# Nanobody substitutions at a strand of a putative DNA polymerase III epsilon subunit

A tyrosine on an accessible β-strand marked the centre of this site, offering both an aromatic ring and backbone hydrogen-bonding groups, with acidic residues on either side. The target was a putative DNA polymerase III epsilon subunit from the Terrabacteria group, possibly a single domain of it, and the binder was a nanobody. All structures and binding effects described here were computed, not measured.

Target sequence: MTRVVAVDVETASSDHRSMCAIGLSVLENGVLEEAFYSLIKPAANANHFEYFNTKVHGIHPKDVQDAPTLPEVYPTIKSLLESGIVVAHNAVFDVSVIKNCCLNTGCPVPKVTYFDSVPLSRRAFPLLVNHKLDTVARYLKIPLDHHHAGSDAYACLAIVAAAMAKYEMCDCETMLNYLKISLKRM

Starting nanobody: QVQLVETGGGLVQAGGSLRLSCAASGSTSSIQLMGWFRQAPGKEREFVATIQWYRGITYYADSVKGRFTISRDNGKNMVYLQMHSLKPEDTAIYYCAANYYTVSRDPSAMRYWGQGTQVTVSS

Residues were numbered sequentially along each chain, without an antibody numbering scheme. Initially, the binder's CDR3 (around positions 100–104) lay along the target strand from Ala35 to Ser38. CDR1 (around 27–32) met the target's Asp66 loop, and CDR2 (around 54–55) reached target Glu34, Asp145, His148 and Tyr154. Each step made substitutions in the reference, the best design so far, and was compared with it. Only an improvement replaced the reference.

## 1. Y100G

Binder Tyr100 packed against target Pro68 and formed a backbone hydrogen bond with Ser38. Glycine here was expected to hurt, and the variant could not be placed reliably on the target. Removing the ring and loosening the backbone may have left this end of CDR3 unsupported.

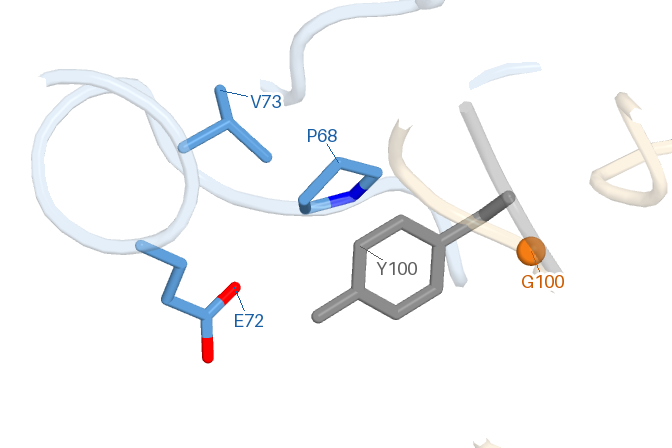
Y100G laid onto the earlier design's pose, with the old side chain in gray, the new residue in orange and target Pro68, Glu72 and Val73 in blue. Dashes in these pictures mark polar contacts in a single prediction; the text follows the consensus of the predictions, so the two can differ.

## 2. Y101W + T102I

Binder Tyr101 rested on target Phe36, Ser38 and Val73. Thr102 packed on target Tyr37 and bonded to its backbone through both main chain and hydroxyl. The pair outperformed the reference in silico and was carried forward.

Trp101 kept the tyrosine's contacts and added target Pro68, while Ile102 retained the packing and main-chain bond but had no hydroxyl to offer. Elsewhere, binder Ser30 and Arg55 gained contacts and Tyr54 lost packing. The larger indole plausibly suited this mostly nonpolar patch, although the step did not separate the two substitutions.

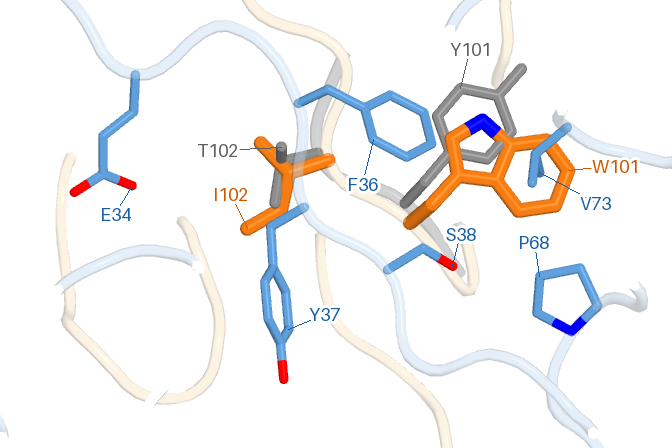
Y101W + T102I with target Phe36, Tyr37, Ser38, Pro68 and Val73.

## 3. I102T + S104T

Binder Ile102 packed on target Tyr37 and paired with its backbone. Ser104 bonded to the backbones of target Glu34 and Ala35 and packed on the latter. The combination was predicted to be advantageous and became the reference.

Thr102 regained the hydroxyl bond to the Tyr37 backbone, though without the packing, and Thr104 kept only the Glu34 bond. Binder Val103 lost contact with target Phe36. The restored bond may have outweighed these losses, but neither substitution could be credited alone.

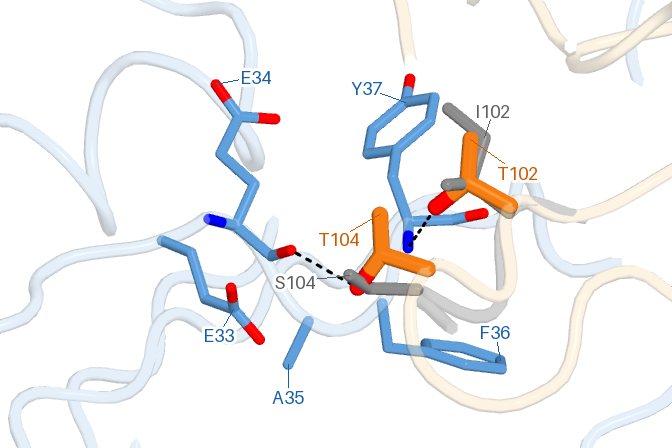
I102T + S104T beside the target strand from Glu33 to Tyr37.

## 4. W101Y

Binder Trp101 covered target Phe36, Ser38, Pro68 and Val73. Returning it to tyrosine was predicted to be severely damaging. Tyr101 no longer reached Pro68, and binder Ser27 stopped packing on target Asp66. This single substitution showed the modelled value of tryptophan, whose broader ring probably covered the patch more fully.

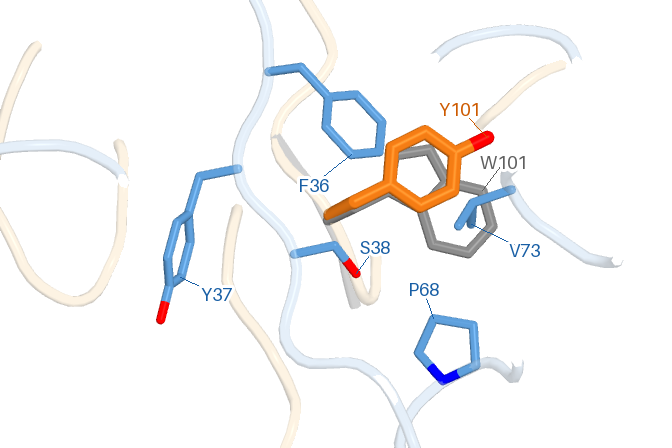
W101Y with target Phe36, Ser38, Pro68 and Val73.

## 5. S29G + S30R

Binder Ser29 only grazed target Lys62 and Asp63, whereas Ser30 bonded to the Asp63 backbone and packed on Asp66 and Ala67. The variant underperformed badly in silico, and no dependable binding mode emerged. Despite the nearby acids, arginine may have been too long for a position so close to the target backbone, or glycine may have loosened CDR1.

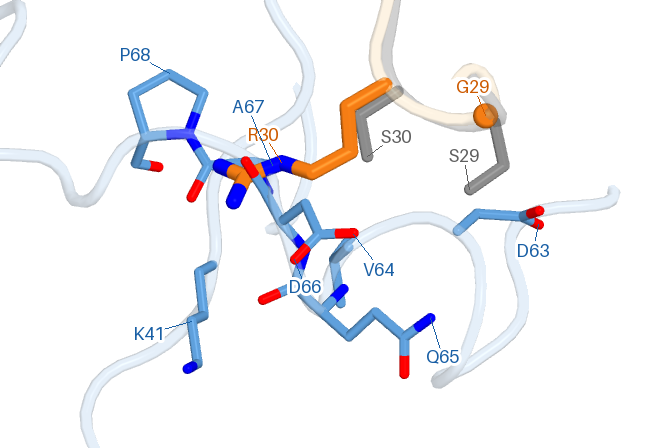
S29G + S30R laid onto the earlier design's pose, near target Asp63, Asp66 and Ala67.

## 6. Y100T + W101Y

Binder Tyr100 lay against target Asp66 and Pro68, beside Trp101 on the Phe36 patch. Making both residues smaller was expected to hurt greatly.

Thr100 touched Pro68 and formed a backbone bond with target Ser38 but missed Asp66, while Tyr101 again fell short of Pro68. Binder Ser30 switched its backbone partner from target Asp63 to Asp66. W101Y had been very costly alone, so the threonine's share was unclear.

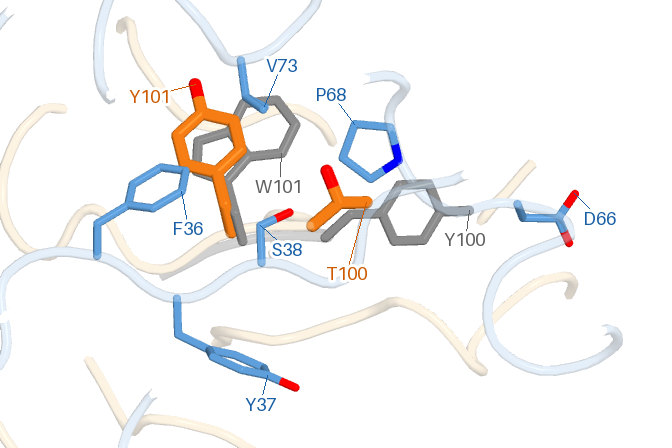
Y100T + W101Y with target Phe36, Ser38, Asp66, Pro68 and Val73.

## 7. V103G

Binder Val103 made only marginal contact with target Ala35. With glycine in its place, the design outperformed the reference by a wide margin in silico and replaced it.

Gly103 also scarcely touched Ala35, and packing was lost between binder Ser27 and target Asp66 and between binder Trp101 and target Pro68. The contacts therefore did not explain the gain. Glycine may have relieved crowding or allowed a backbone conformation that valine's branched side chain disfavored.

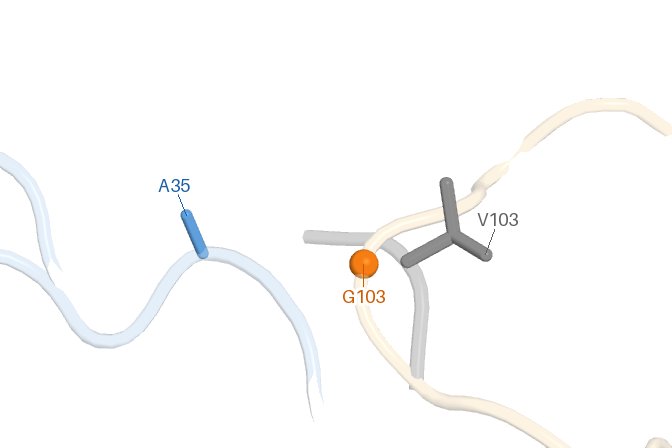
V103G next to target Ala35.

## 8. Y54W + Y100D

Binder Tyr54 bonded to target Asp145 and packed on it and His148. Tyr100 packed on target Asp66 and Pro68, with a backbone bond to Ser38. Together, the substitutions were predicted to be damaging.

Trp54 kept the old contacts and added target Gly150 and Ser151, and binder Arg111 formed a salt bridge with target Glu72. However, Asp100 lost the Asp66 contact, and binder Ser30 lost much of its hold on the target. A carboxylate near Asp66 and Glu72 may have been repelled, though the effect of Trp54 was not isolated.

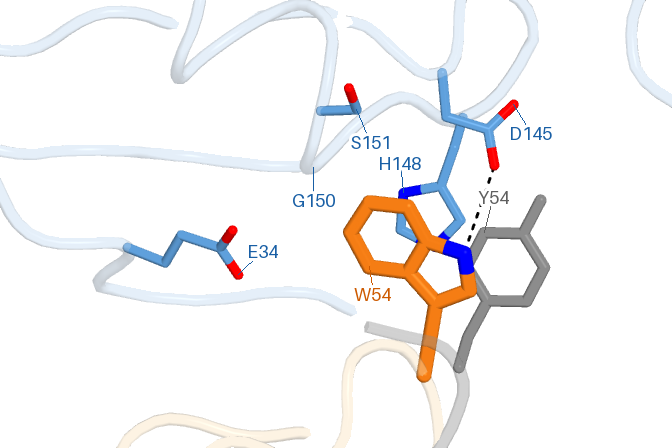
Y54W with target Asp145, His148, Gly150 and Ser151.

## 9. R55L

Binder Arg55 formed a salt bridge with target Glu34, bonded to Ser151 and packed on His148 and Ser151. Leucine underperformed in silico. It retained only the Ser151 packing, and binder Ser27 and Ser30 lost contacts with target Asp66. This polar region probably called for arginine's charge and reach.

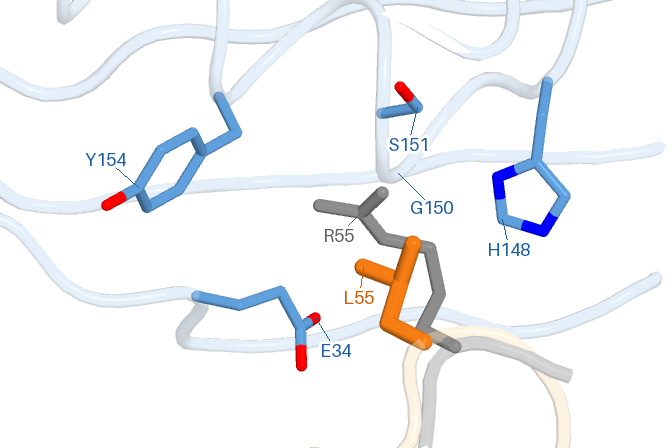
R55L with target Glu34, His148 and Ser151.

## 10. S30E + Y100W

Binder Ser30 bonded to the backbones of target Asp63 and Ala67 and packed on Asp66 and Ala67. Tyr100 touched target Asp66, Pro68 and Ser38. The predicted damage from this pair was large.

Glu30 merely packed on Asp66, while Trp100 lay on Pro68, Glu72 and Val73 without the Ser38 bond. Binder Ser27, Ser29 and Tyr54 also lost hydrogen bonds. Charge repulsion at the acidic loop and displacement by the bulkier ring were both plausible causes.

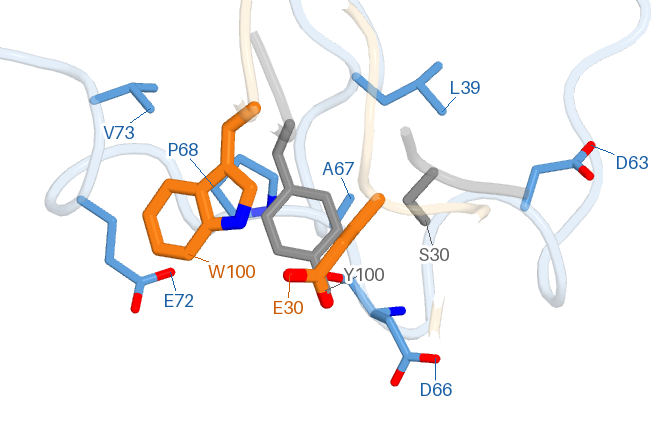
S30E + Y100W with target Asp63, Asp66, Ala67, Pro68, Glu72 and Val73.

## 11. Y100L + T102M

Binder Tyr100 spanned target Asp66 and Pro68, and Thr102 held the Tyr37 backbone through main chain and hydroxyl. These substitutions were expected to hurt substantially.

Both positions kept their main-chain bonds. Leu100 lost Asp66, however, and Met102 traded the hydroxyl bond for packing on target Glu34. Binder Ser29, Ser30 and Arg55 also shed contacts. Nonpolar bulk seemed a poor replacement at one or both positions.

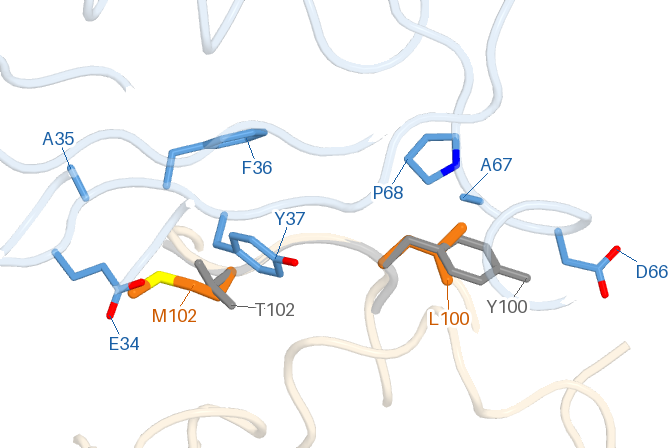
Y100L + T102M with target Glu34, Tyr37, Asp66 and Pro68.

## 12. S27F + G103L

Binder Ser27 bonded to target Asp66, and Gly103 just brushed target Ala35. Enlarging both gave a design that underperformed markedly in silico.

Phe27 found no stable partner, although Leu103 packed on Ala35 and binder Gln52 gained a bond to target Glu34. The lost Asp66 bond, the return of a side chain at 103, or both could have been responsible.

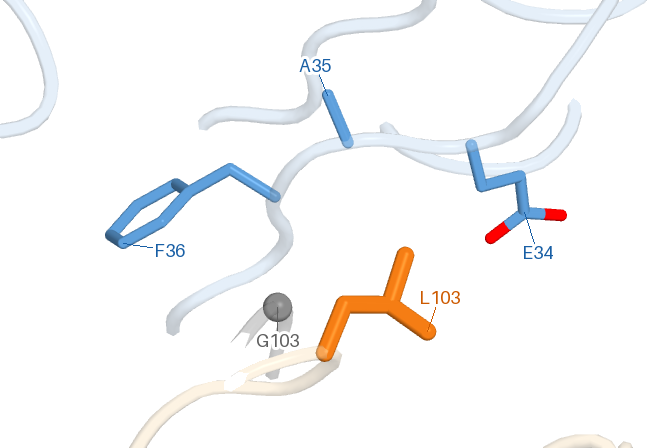
G103L beside target Glu34, Ala35 and Phe36.

## 13. S27T + T102V

The hydroxyls of binder Ser27 and Thr102 bonded to target Asp66 and the Tyr37 backbone, respectively. This conservative pair was predicted to be highly damaging.

Thr27 preserved its bond. Val102 kept the main-chain pairing and packed on Tyr37 but lacked the side-chain bond. Because valine closely matches threonine in shape, the missing hydroxyl was the likelier cause, though an effect of Thr27 could not be excluded.

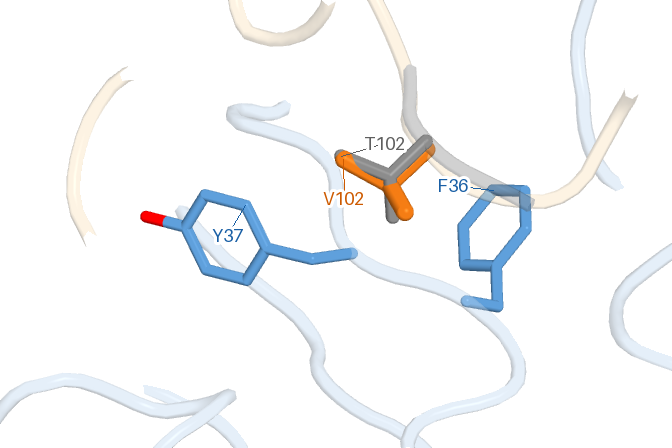
T102V with target Phe36 and Tyr37.

## 14. S30K + W101M

Binder Ser30 nestled against target Asp63, Asp66 and Ala67, while Trp101 lay on target Phe36, Ser38 and Val73. Replacing both was expected to hurt severely, and the modelled complex had no trustworthy arrangement. Lysine may have crowded the loop, and flexible methionine probably could not reproduce the indole's flat surface.

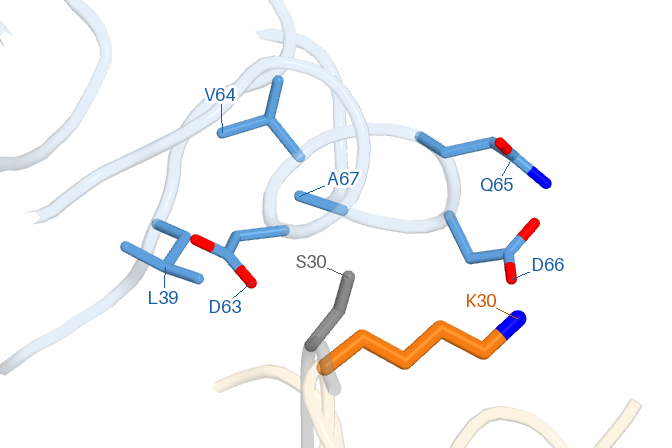
S30K laid onto the earlier design's pose, near target Asp63, Asp66 and Ala67.

## 15. T102F

Binder Thr102 engaged the backbone of target Tyr37 through its main chain and hydroxyl. Phenylalanine alone underperformed heavily in silico.

Phe102 kept the main-chain bond and packed on target Glu34, Phe36 and Tyr37. Binder Ser27, Gln52 and Arg55 gained contacts, while Ser29 and Ser30 lost backbone bonds to the target. The added packing apparently could not compensate for the missing hydroxyl and the disturbance of CDR1.

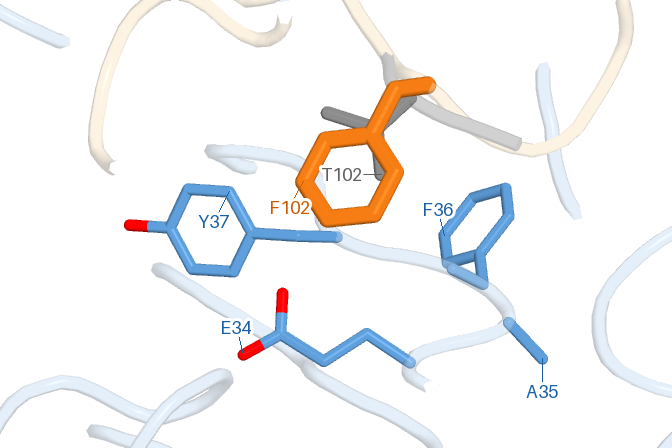
T102F with target Glu34, Phe36 and Tyr37.

## 16. G103Y

Binder Gly103 hardly contacted target Ala35. Tyrosine here was predicted to do major damage, even though its ring reached target Phe36 and Thr76. As with valine and leucine, a side chain may have interfered with how CDR3 settled along the strand.

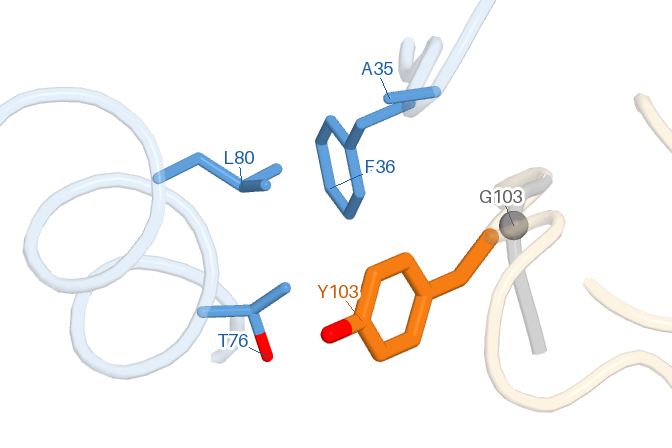
G103Y with target Ala35, Phe36, Thr76 and Leu80.

## 17. R55V

Binder Arg55 linked target Glu34, His148 and Ser151. Valine was expected to hurt considerably, and the nanobody's position became uncertain. Like leucine, it could not form the salt bridge, and its shorter, branched side chain probably filled the space even less well.

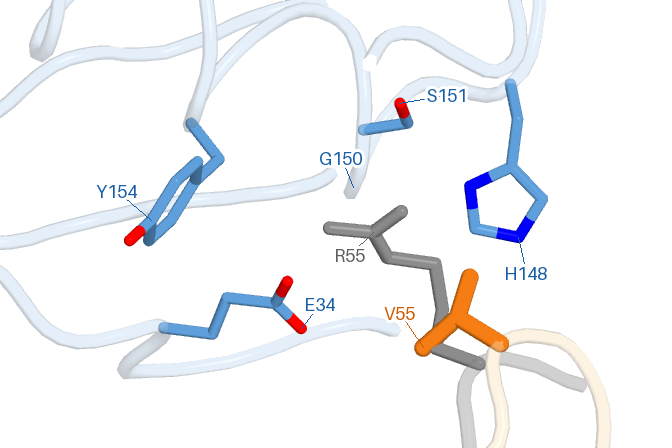
R55V with target Glu34, His148 and Ser151.

## 18. Y100I + W101Y

Binder Tyr100 contacted target Ser38, Asp66 and Pro68, and Trp101 covered target Phe36, Ser38 and Val73. The variant underperformed the reference in silico.

Ile100 retained only Pro68, while Tyr101 touched the same residues as tryptophan had. Binder Ser29 and Ser30 lost their bonds to the target backbone. Smaller side chains in CDR3 may have shifted the neighboring CDR1, but the two contributions were not resolved.

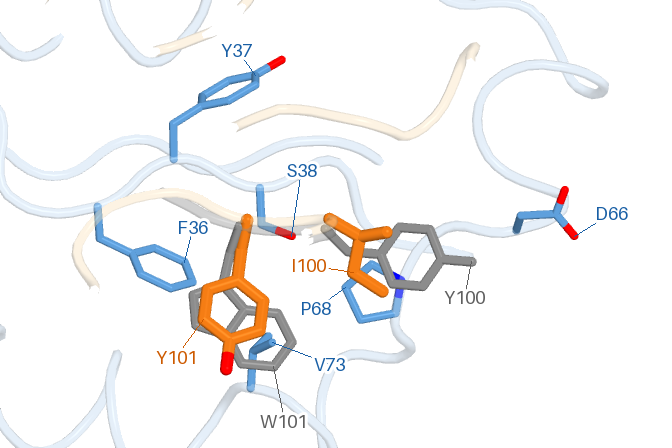
Y100I + W101Y with target Phe36, Ser38, Asp66, Pro68 and Val73.

## Final design and preferences of the site

The best design was the reference established in step 7, carrying Y101W + V103G + S104T relative to the start. It far outperformed the starting nanobody in silico, and its interface was predicted with confidence.

Final nanobody: QVQLVETGGGLVQAGGSLRLSCAASGSTSSIQLMGWFRQAPGKEREFVATIQWYRGITYYADSVKGRFTISRDNGKNMVYLQMHSLKPEDTAIYYCAANYWTGTRDPSAMRYWGQGTQVTVSS

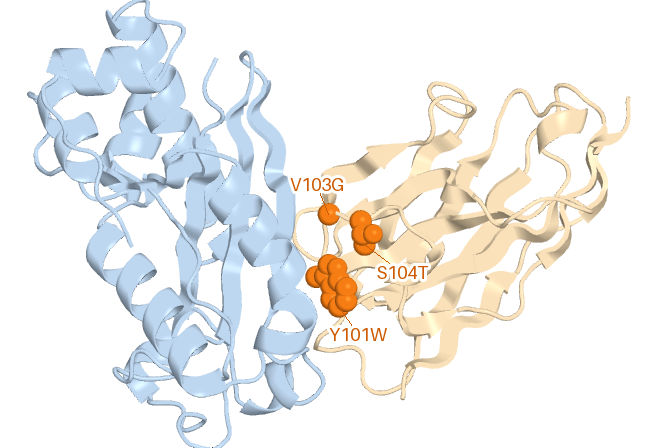
The final complex, with the target in pale blue, the binder in pale orange and side chains that differ from the start as orange spheres.

Along the target strand, the predictions favored tryptophan at binder position 101 to cover Phe36, Ser38 and Val73, threonine at 102 to bond with the Tyr37 backbone, and glycine at 103. Tyrosine was preferred at 100, against target Asp66 and Pro68. Thr104 was retained, but its own contribution was never established.

On the flanks, the predictions favored binder Arg55 opposite target Glu34 and Ser151. The best design also kept Tyr54 at target Asp145 and His148, and small hydroxyl-bearing residues at 27, 29 and 30 against the target segment from Lys62 to Ala67, although these positions were varied only in pairs.

The predictions argued against smaller side chains at binder position 101, nonpolar ones at 55 or 102, and bulk at 103. With less certainty, they also disfavored long charged residues at 30 and an acid at 100. Added packing was a poor guide to predicted binding, especially when it came at the cost of hydrogen bonds to the target backbone.